# Designing a minibinder against Surfeit locus protein 2

The target, Surfeit locus protein 2: MAKKEEEENKGKEGGNLLGPPTFKEIDNGRFKCLETGHELLAHAMDSYAQSKHCRLGLIDAALTQNKPPLNMFKQDPLCRSKLICKLTGVTVNKSEEHIWKHINGKRFLSKLEQKEAEKETPNGMVEEKSEQTPQKNVKA

The starting binder: QQHRRSSRRERMRRIIRKYRIMVRLLYRMLRVNNGGEPSPEQIEEVEEIARNRLISRLEKLAAAQ

This is the structural model for those sequences.
Amino acid sequence: MAKKEEEENKGKEGGNLLGPPTFKEIDNGRFKCLETGHELLAHAMDSYAQSKHCRLGLIDAALTQNKPPLNMFKQDPLCRSKLICKLTGVTVNKSEEHIWKHINGKRFLSKLEQKEAEKETPNGMVEEKSEQTPQKNVKA
Amino acid sequence: QQHRRSSRRERMRRIIRKYRIMVRLLYRMLRVNNGGEPSPEQIEEVEEIARNRLISRLEKLAAAQ
Repeated sequence: MAKKEEEENKGKEGGNLLGPPTFKEIDNGRFKCLETGHELLAHAMDSYAQSKHCRLGLIDAALTQNKPPLNMFKQDPLCRSKLICKLTGVTVNKSEEHIWKHINGKRFLSKLEQKEAEKETPNGMVEEKSEQTPQKNVKA
Repeated sequence: QQHRRSSRRERMRRIIRKYRIMVRLLYRMLRVNNGGEPSPEQIEEVEEIARNRLISRLEKLAAAQ
């Protein structure tokens, strides 16, 4: 059983959830991070990309753009270091690791499944699920 | 010794499985949030996020020898 590998993946899997920042050369040897506006030299790009300032800036950009998985979150108006999950109502630390852990967690997945089941109800709000859903064993 | 080959193949398979699970999860979040079909642009965003993580995990596996 690979239980330790699951926990290790959970802890480290969230670290670069939003990928690298976008750098654009603005002068010979000078670059600008488009997500944060920070300017730097090429030799500082790797350390900046891992900095808290950069990672928080990527989260803020994704929130503004409604980019998944941040489309499921909003800024906590009472605490700058927290997000609120729109699906569960749970407050989550504003970091890629905690975001990843939350969306893979039982509370989030259960609520997601519940919402999906509500949309499968044939009450006229379902778009065009034909009524010919395969009944579970019409043909025994 | 003979576990070496099996362990690497098992880790590779697990990486690919997690990639597929991530794509599905992000897509499910789009469908619930939109209340309908995701746009082609939204699908591309999901695939890019998942692909970036797949590539990162594969690079880590290759570097771990």

Every structure and ranking here is a computed prediction, with no binding measured.

## The binder's loop and flanking helices

What does G36F, in the binder's loop, do to the starting design?

It ranks far lower. Neither glycine nor phenylalanine holds a contact with the target, and binder Lys18 even gains a salt bridge to target Glu13, so the contacts do not explain the drop. The loop may need a backbone shape that only glycine adopts easily.

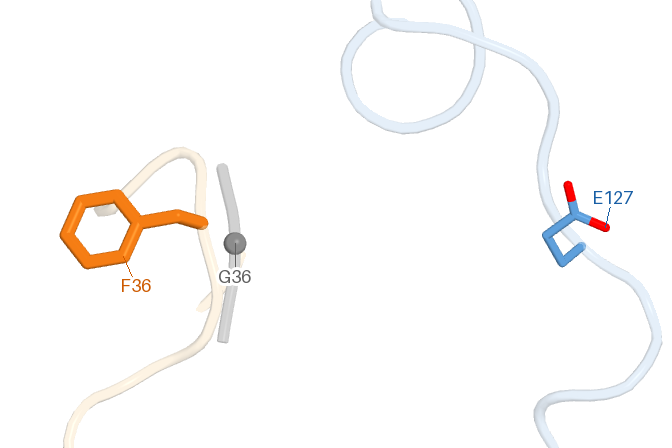
G36F is shown with the old residue in gray, the new one in orange and target Glu127 in blue. Only one of the repeated predictions is pictured each time, with dashes for its possible hydrogen bonds; the text goes by what most predictions agree on, which may be fewer bonds.

With the starting design still the current lead, how does K18E/R28G fare?

Computed binding goes down sharply. Binder Lys18 and Arg28 form salt bridges to target Glu6 and Glu116, respectively, and Arg28 also lies against target Leu112. The variant cannot be placed reliably. Reversing one charge and deleting the other side chain could each contribute.

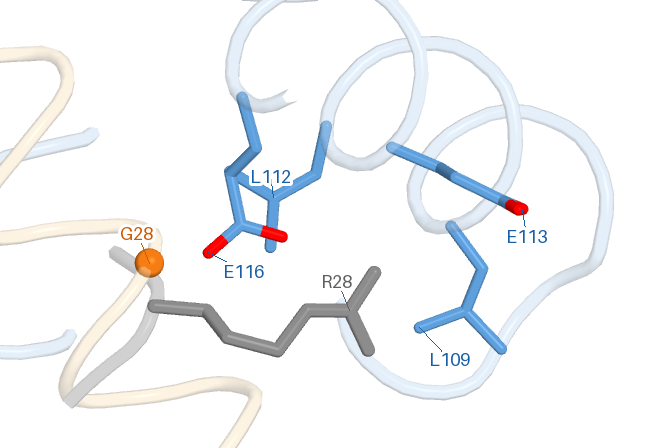
R28G is shown with target Leu109, Leu112, Glu113 and Glu116.

What follows from M22S/S56F, one substitution in each helix?

This design ranks higher and becomes the current lead. Binder Ser22 keeps methionine's contact with target Trp100, while Phe56 grazes target Lys12, Glu13 and Gly15, where serine had no lasting contact. Binder Glu45 also gains packing against target Pro68, and binder Ile49 against target Leu17 and Leu18. The second helix may sit more snugly, though neither substitution can be credited alone.

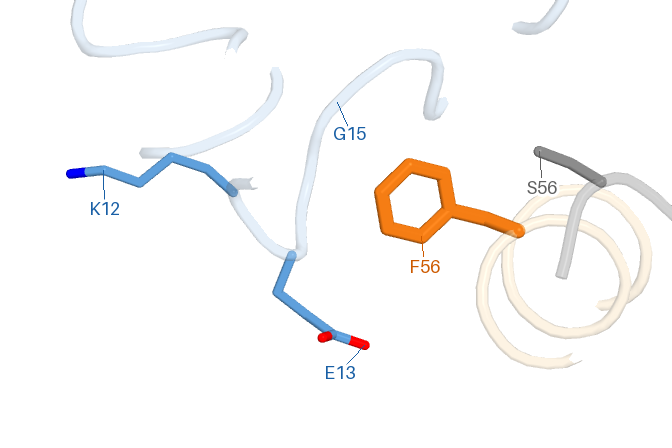
S56F is shown with target Lys12, Glu13 and Gly15.

## The first helix against the target's helices

How does M29W/V32N compare with the current lead?

It ranks much lower, with no dependable binding arrangement. In the lead, binder Met29 nestles among target Pro69, Met72, Ile103, Phe108 and Leu112, and binder Val32 meets target Leu112 and Lys115. Tryptophan may be too bulky for the pocket, and asparagine too polar for its edge.

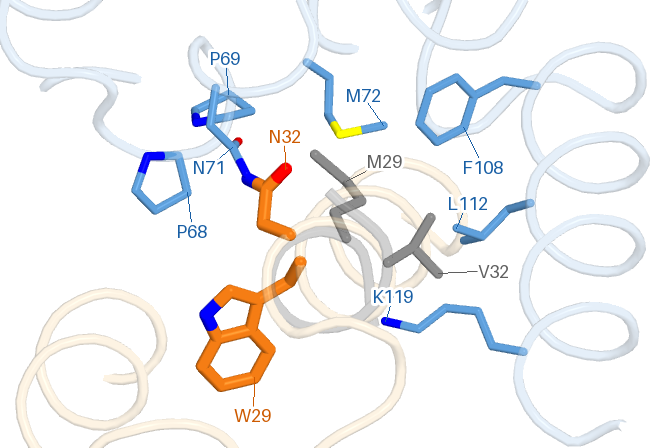
M29W/V32N is laid onto the earlier design's pose, with target Pro69, Met72, Phe108 and Leu112.

What about L25T/M29L?

Computed binding falls steeply, and the binder's placement becomes uncertain. In the lead, binder Leu25 and Met29 both touch target Ile103. Threonine offers less hydrophobic surface, and branched leucine may not fit where flexible methionine does. Either could be responsible.

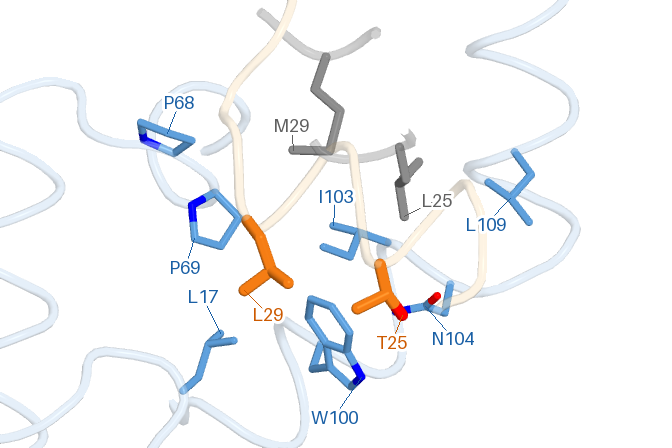
L25T/M29L is laid onto the earlier design's pose, with target Pro69, Trp100, Ile103 and Leu109.

Where does L26I/R28M land?

It lands far below the current lead. Binder Leu26 normally rests on target Pro69, and binder Arg28 pairs with target Glu116, but the variant's contacts are too uncertain to read. Methionine cannot supply that salt bridge, and isoleucine's branching near the backbone may suit the helix less well.

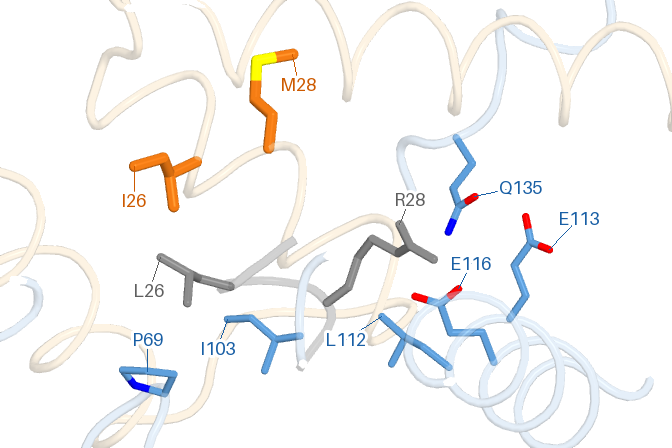
L26I/R28M is laid onto the earlier design's pose, with target Pro69, Leu112 and Glu116.

What happens when I21D/N33D introduces two aspartates?

Computed binding goes up, and both substitutions join the current lead. Binder position 33 trades a hydrogen bond to the backbone of target Asn71 for packing against target Met72 and a salt bridge to target Lys86. Binder Leu30 now touches target Asn71. Position 21 of the binder has no persistent contact before or after, so the new charge pair is the likelier explanation, although it is not tested alone.

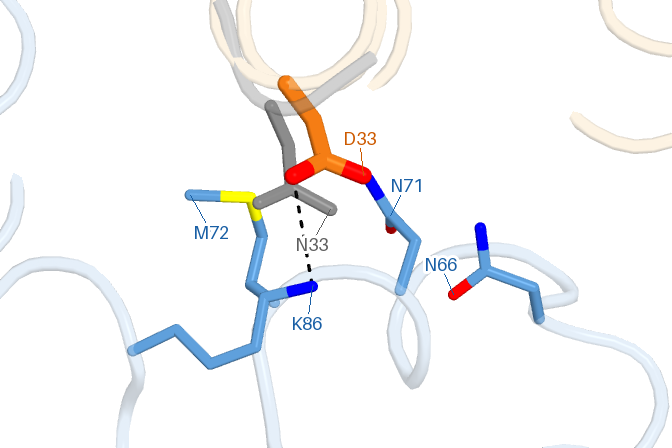
N33D is shown with target Asn71, Met72 and Lys86.

How does this new lead respond to R28K/V32P?

The design ranks far lower. Binder Lys28 still touches target Leu112 and Glu116 but lacks arginine's salt bridge. Binder Pro32 gives up valine's contacts with target Leu112 and Lys115 and only brushes target Lys119. Binder Leu26, Leu30 and Asp33 lose packing too, which suggests that proline, with no backbone hydrogen to donate, distorts the helix.

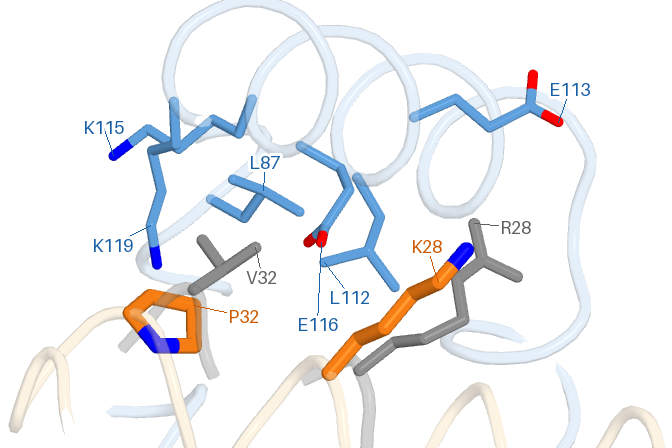
R28K/V32P is shown with target Leu112, Lys115, Glu116 and Lys119.

## Both helices and the target's N-terminal loop

What is the effect of L25I/N52I?

Computed binding goes down. Binder position 25 shifts from target Ile103 to Leu109, and binder position 52 swaps a hydrogen bond to the backbone of target Leu17 for contact with target Gly19. Binder Leu30 and Ile49 each lose a contact as well. The new packing apparently does not repay these losses.

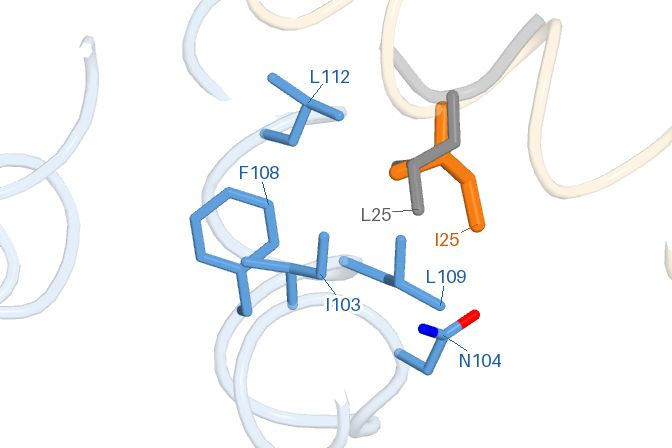
L25I is shown with target Ile103, Phe108 and Leu109.

Which way does L26H/K60E move the ranking?

The design ranks lower. Binder His26 keeps leucine's contact with target Pro69 and adds Pro68, while binder Glu60 reaches target Lys12, where lysine had no stable partner. However, binder Leu30 loses target Asn71, and binder Ile49 loses target Leu18 and Pro69. The local gains may come at the expense of the wider fit.

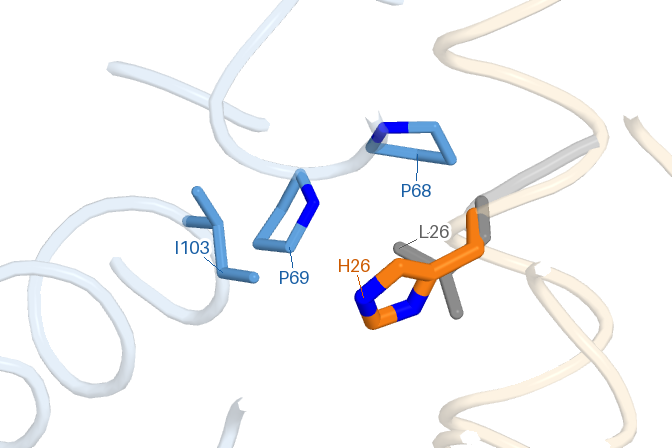
L26H is shown with target Pro68, Pro69 and Ile103.

What does R53I do on its own?

It ranks higher and is carried into the current lead. Binder Ile53 loses arginine's hydrogen bond to the backbone of target Glu13 but stays against target Leu17 and Trp100. Binder Asn52 gains packing with target Leu17, and binder Phe56 with target Glu13. A compact hydrophobic side chain probably suits this leucine and tryptophan surface better than a long charged one.

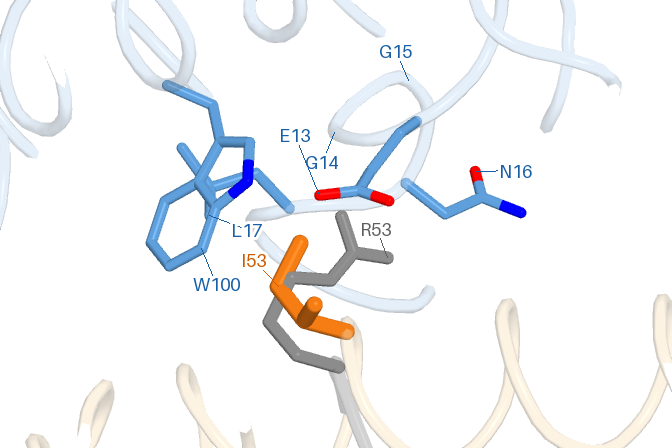
R53I is shown with target Glu13, Leu17 and Trp100.

Starting from there, how does M29K/K60H fare?

Computed binding drops a long way, and no convincing complex emerges. In the lead, binder Lys60 only skims target Asn9, whereas binder Met29 fills the hydrophobic pocket around target Ile103 and Phe108. Burying a charge there is the more plausible cause, though the pair is not separated.

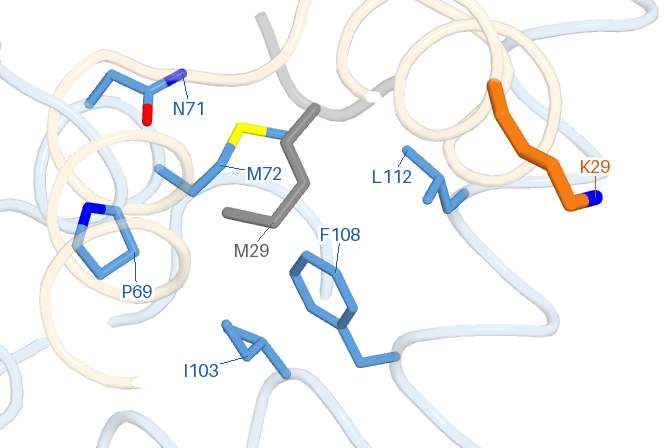
M29K is laid onto the earlier design's pose, with target Pro69, Met72, Ile103, Phe108 and Leu112.

What comes of K60R alone?

The ranking stays about the same, so the current lead is kept. Binder Arg60 sits against target Asn9 more fully than lysine does, but this peripheral contact seems to count for little.

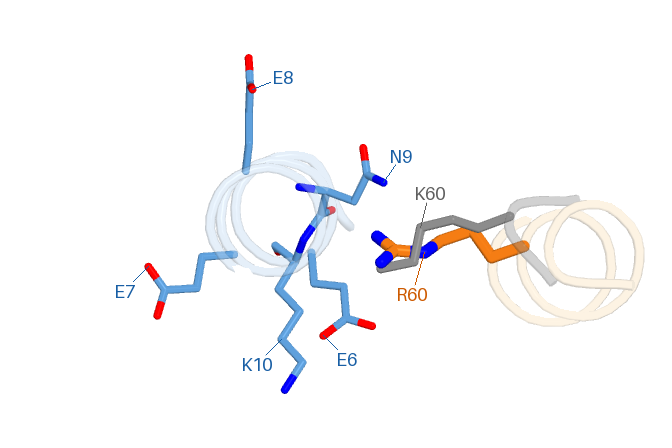
K60R is shown with target Glu6 through Lys10.

How does I49V affect the design?

Computed binding is essentially unchanged, and the lead retains isoleucine. Binder Val49, one carbon smaller, keeps target Leu17 and Pro69 but loses Leu18. That contact alone appears dispensable.

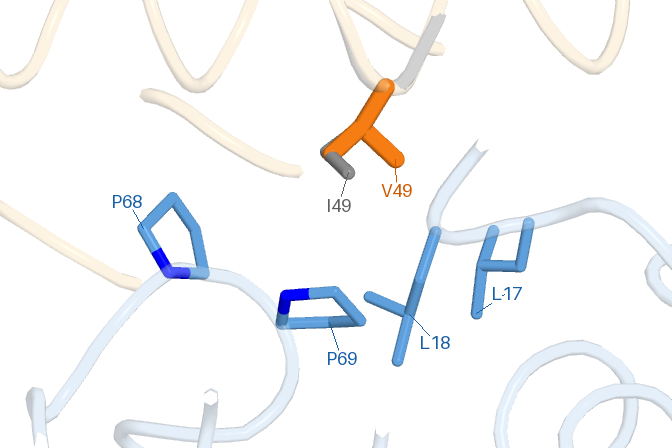
I49V is shown with target Leu17, Leu18, Pro68 and Pro69.

What about K60R/A64S, near the binder's C terminus?

This design ranks roughly level with the current lead and is not adopted. Binder Arg60 turns a faint contact with target Asn9 into a hydrogen bond, while binder position 64 has no regular partner as alanine or serine. Binder Arg31 loses both its backbone hydrogen bond to target Lys119 and its proximity to that like charge. These changes may be minor or may cancel.

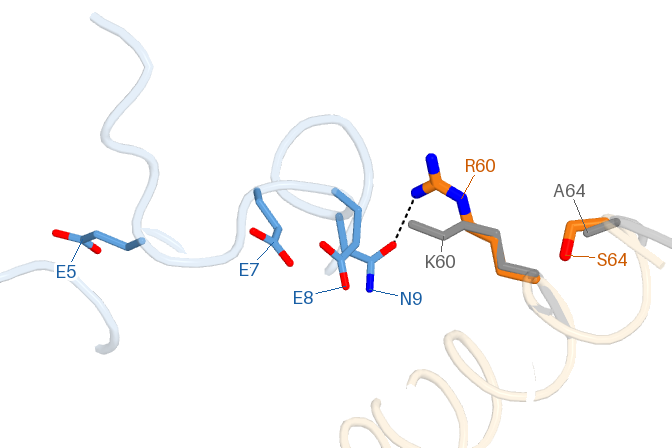
K60R/A64S is shown with target Glu5, Glu7, Glu8 and Asn9.

Where does L25I/R31D rank?

It ranks lower than the current lead. Binder Asp31 keeps the backbone hydrogen bond to target Lys119 and replaces like-charge proximity with a salt bridge, but binder Asp33 loses its bridge to target Lys86. Binder position 25 again moves from target Ile103 to Leu109. Both designs containing L25I show this shift and rank lower, which implicates it without isolating it.

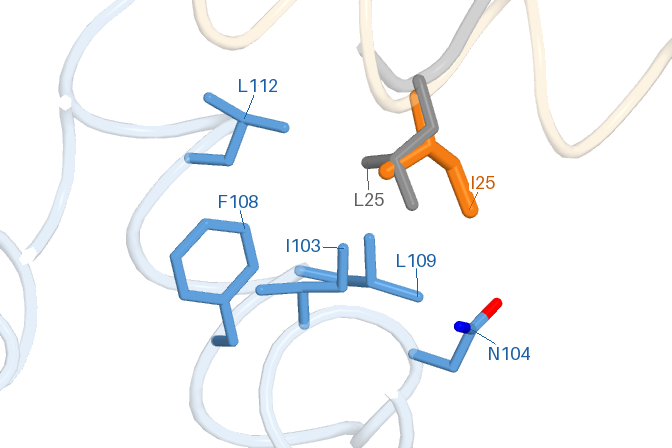
L25I is shown with target Ile103, Phe108, Leu109 and Leu112.

## The whole interface

The best design carries I21D/M22S/N33D/R53I/S56F. It ranks far higher than the start, and its interface is predicted with confidence.

Its sequence: QQHRRSSRRERMRRIIRKYRDSVRLLYRMLRVDNGGEPSPEQIEEVEEIARNILIFRLEKLAAAQ

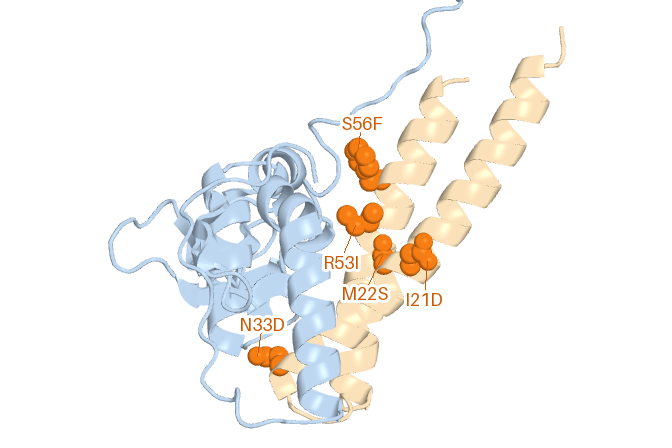
The final complex is shown with the target in pale blue, the binder in pale orange and the side chains that differ from the start as orange spheres.

On the binder's first helix, the predictions favor a hydrophobic face: flexible Met29 in the pocket around target Phe108, Leu25 on target Ile103, Leu26 on target Pro69, and Val32 on target Leu112. Charged partners flank this face, with binder Arg28 facing target Glu116 and binder Asp33 facing target Lys86.

On the second helix, they favor aliphatic side chains against target Leu17: isoleucine at binder position 53, and isoleucine or valine at 49. The best design also keeps binder Asn52 as a hydrogen-bond partner for the target's backbone and sets binder Phe56 against target Lys12 and Glu13. Binder position 60 accepts lysine or arginine about equally.

The predictions argue against phenylalanine in place of binder Gly36. They also disfavor designs that replace the binder's Leu25, Leu26, Arg28, Met29 or Val32, even with similar residues, although all the evidence at those positions comes from paired substitutions.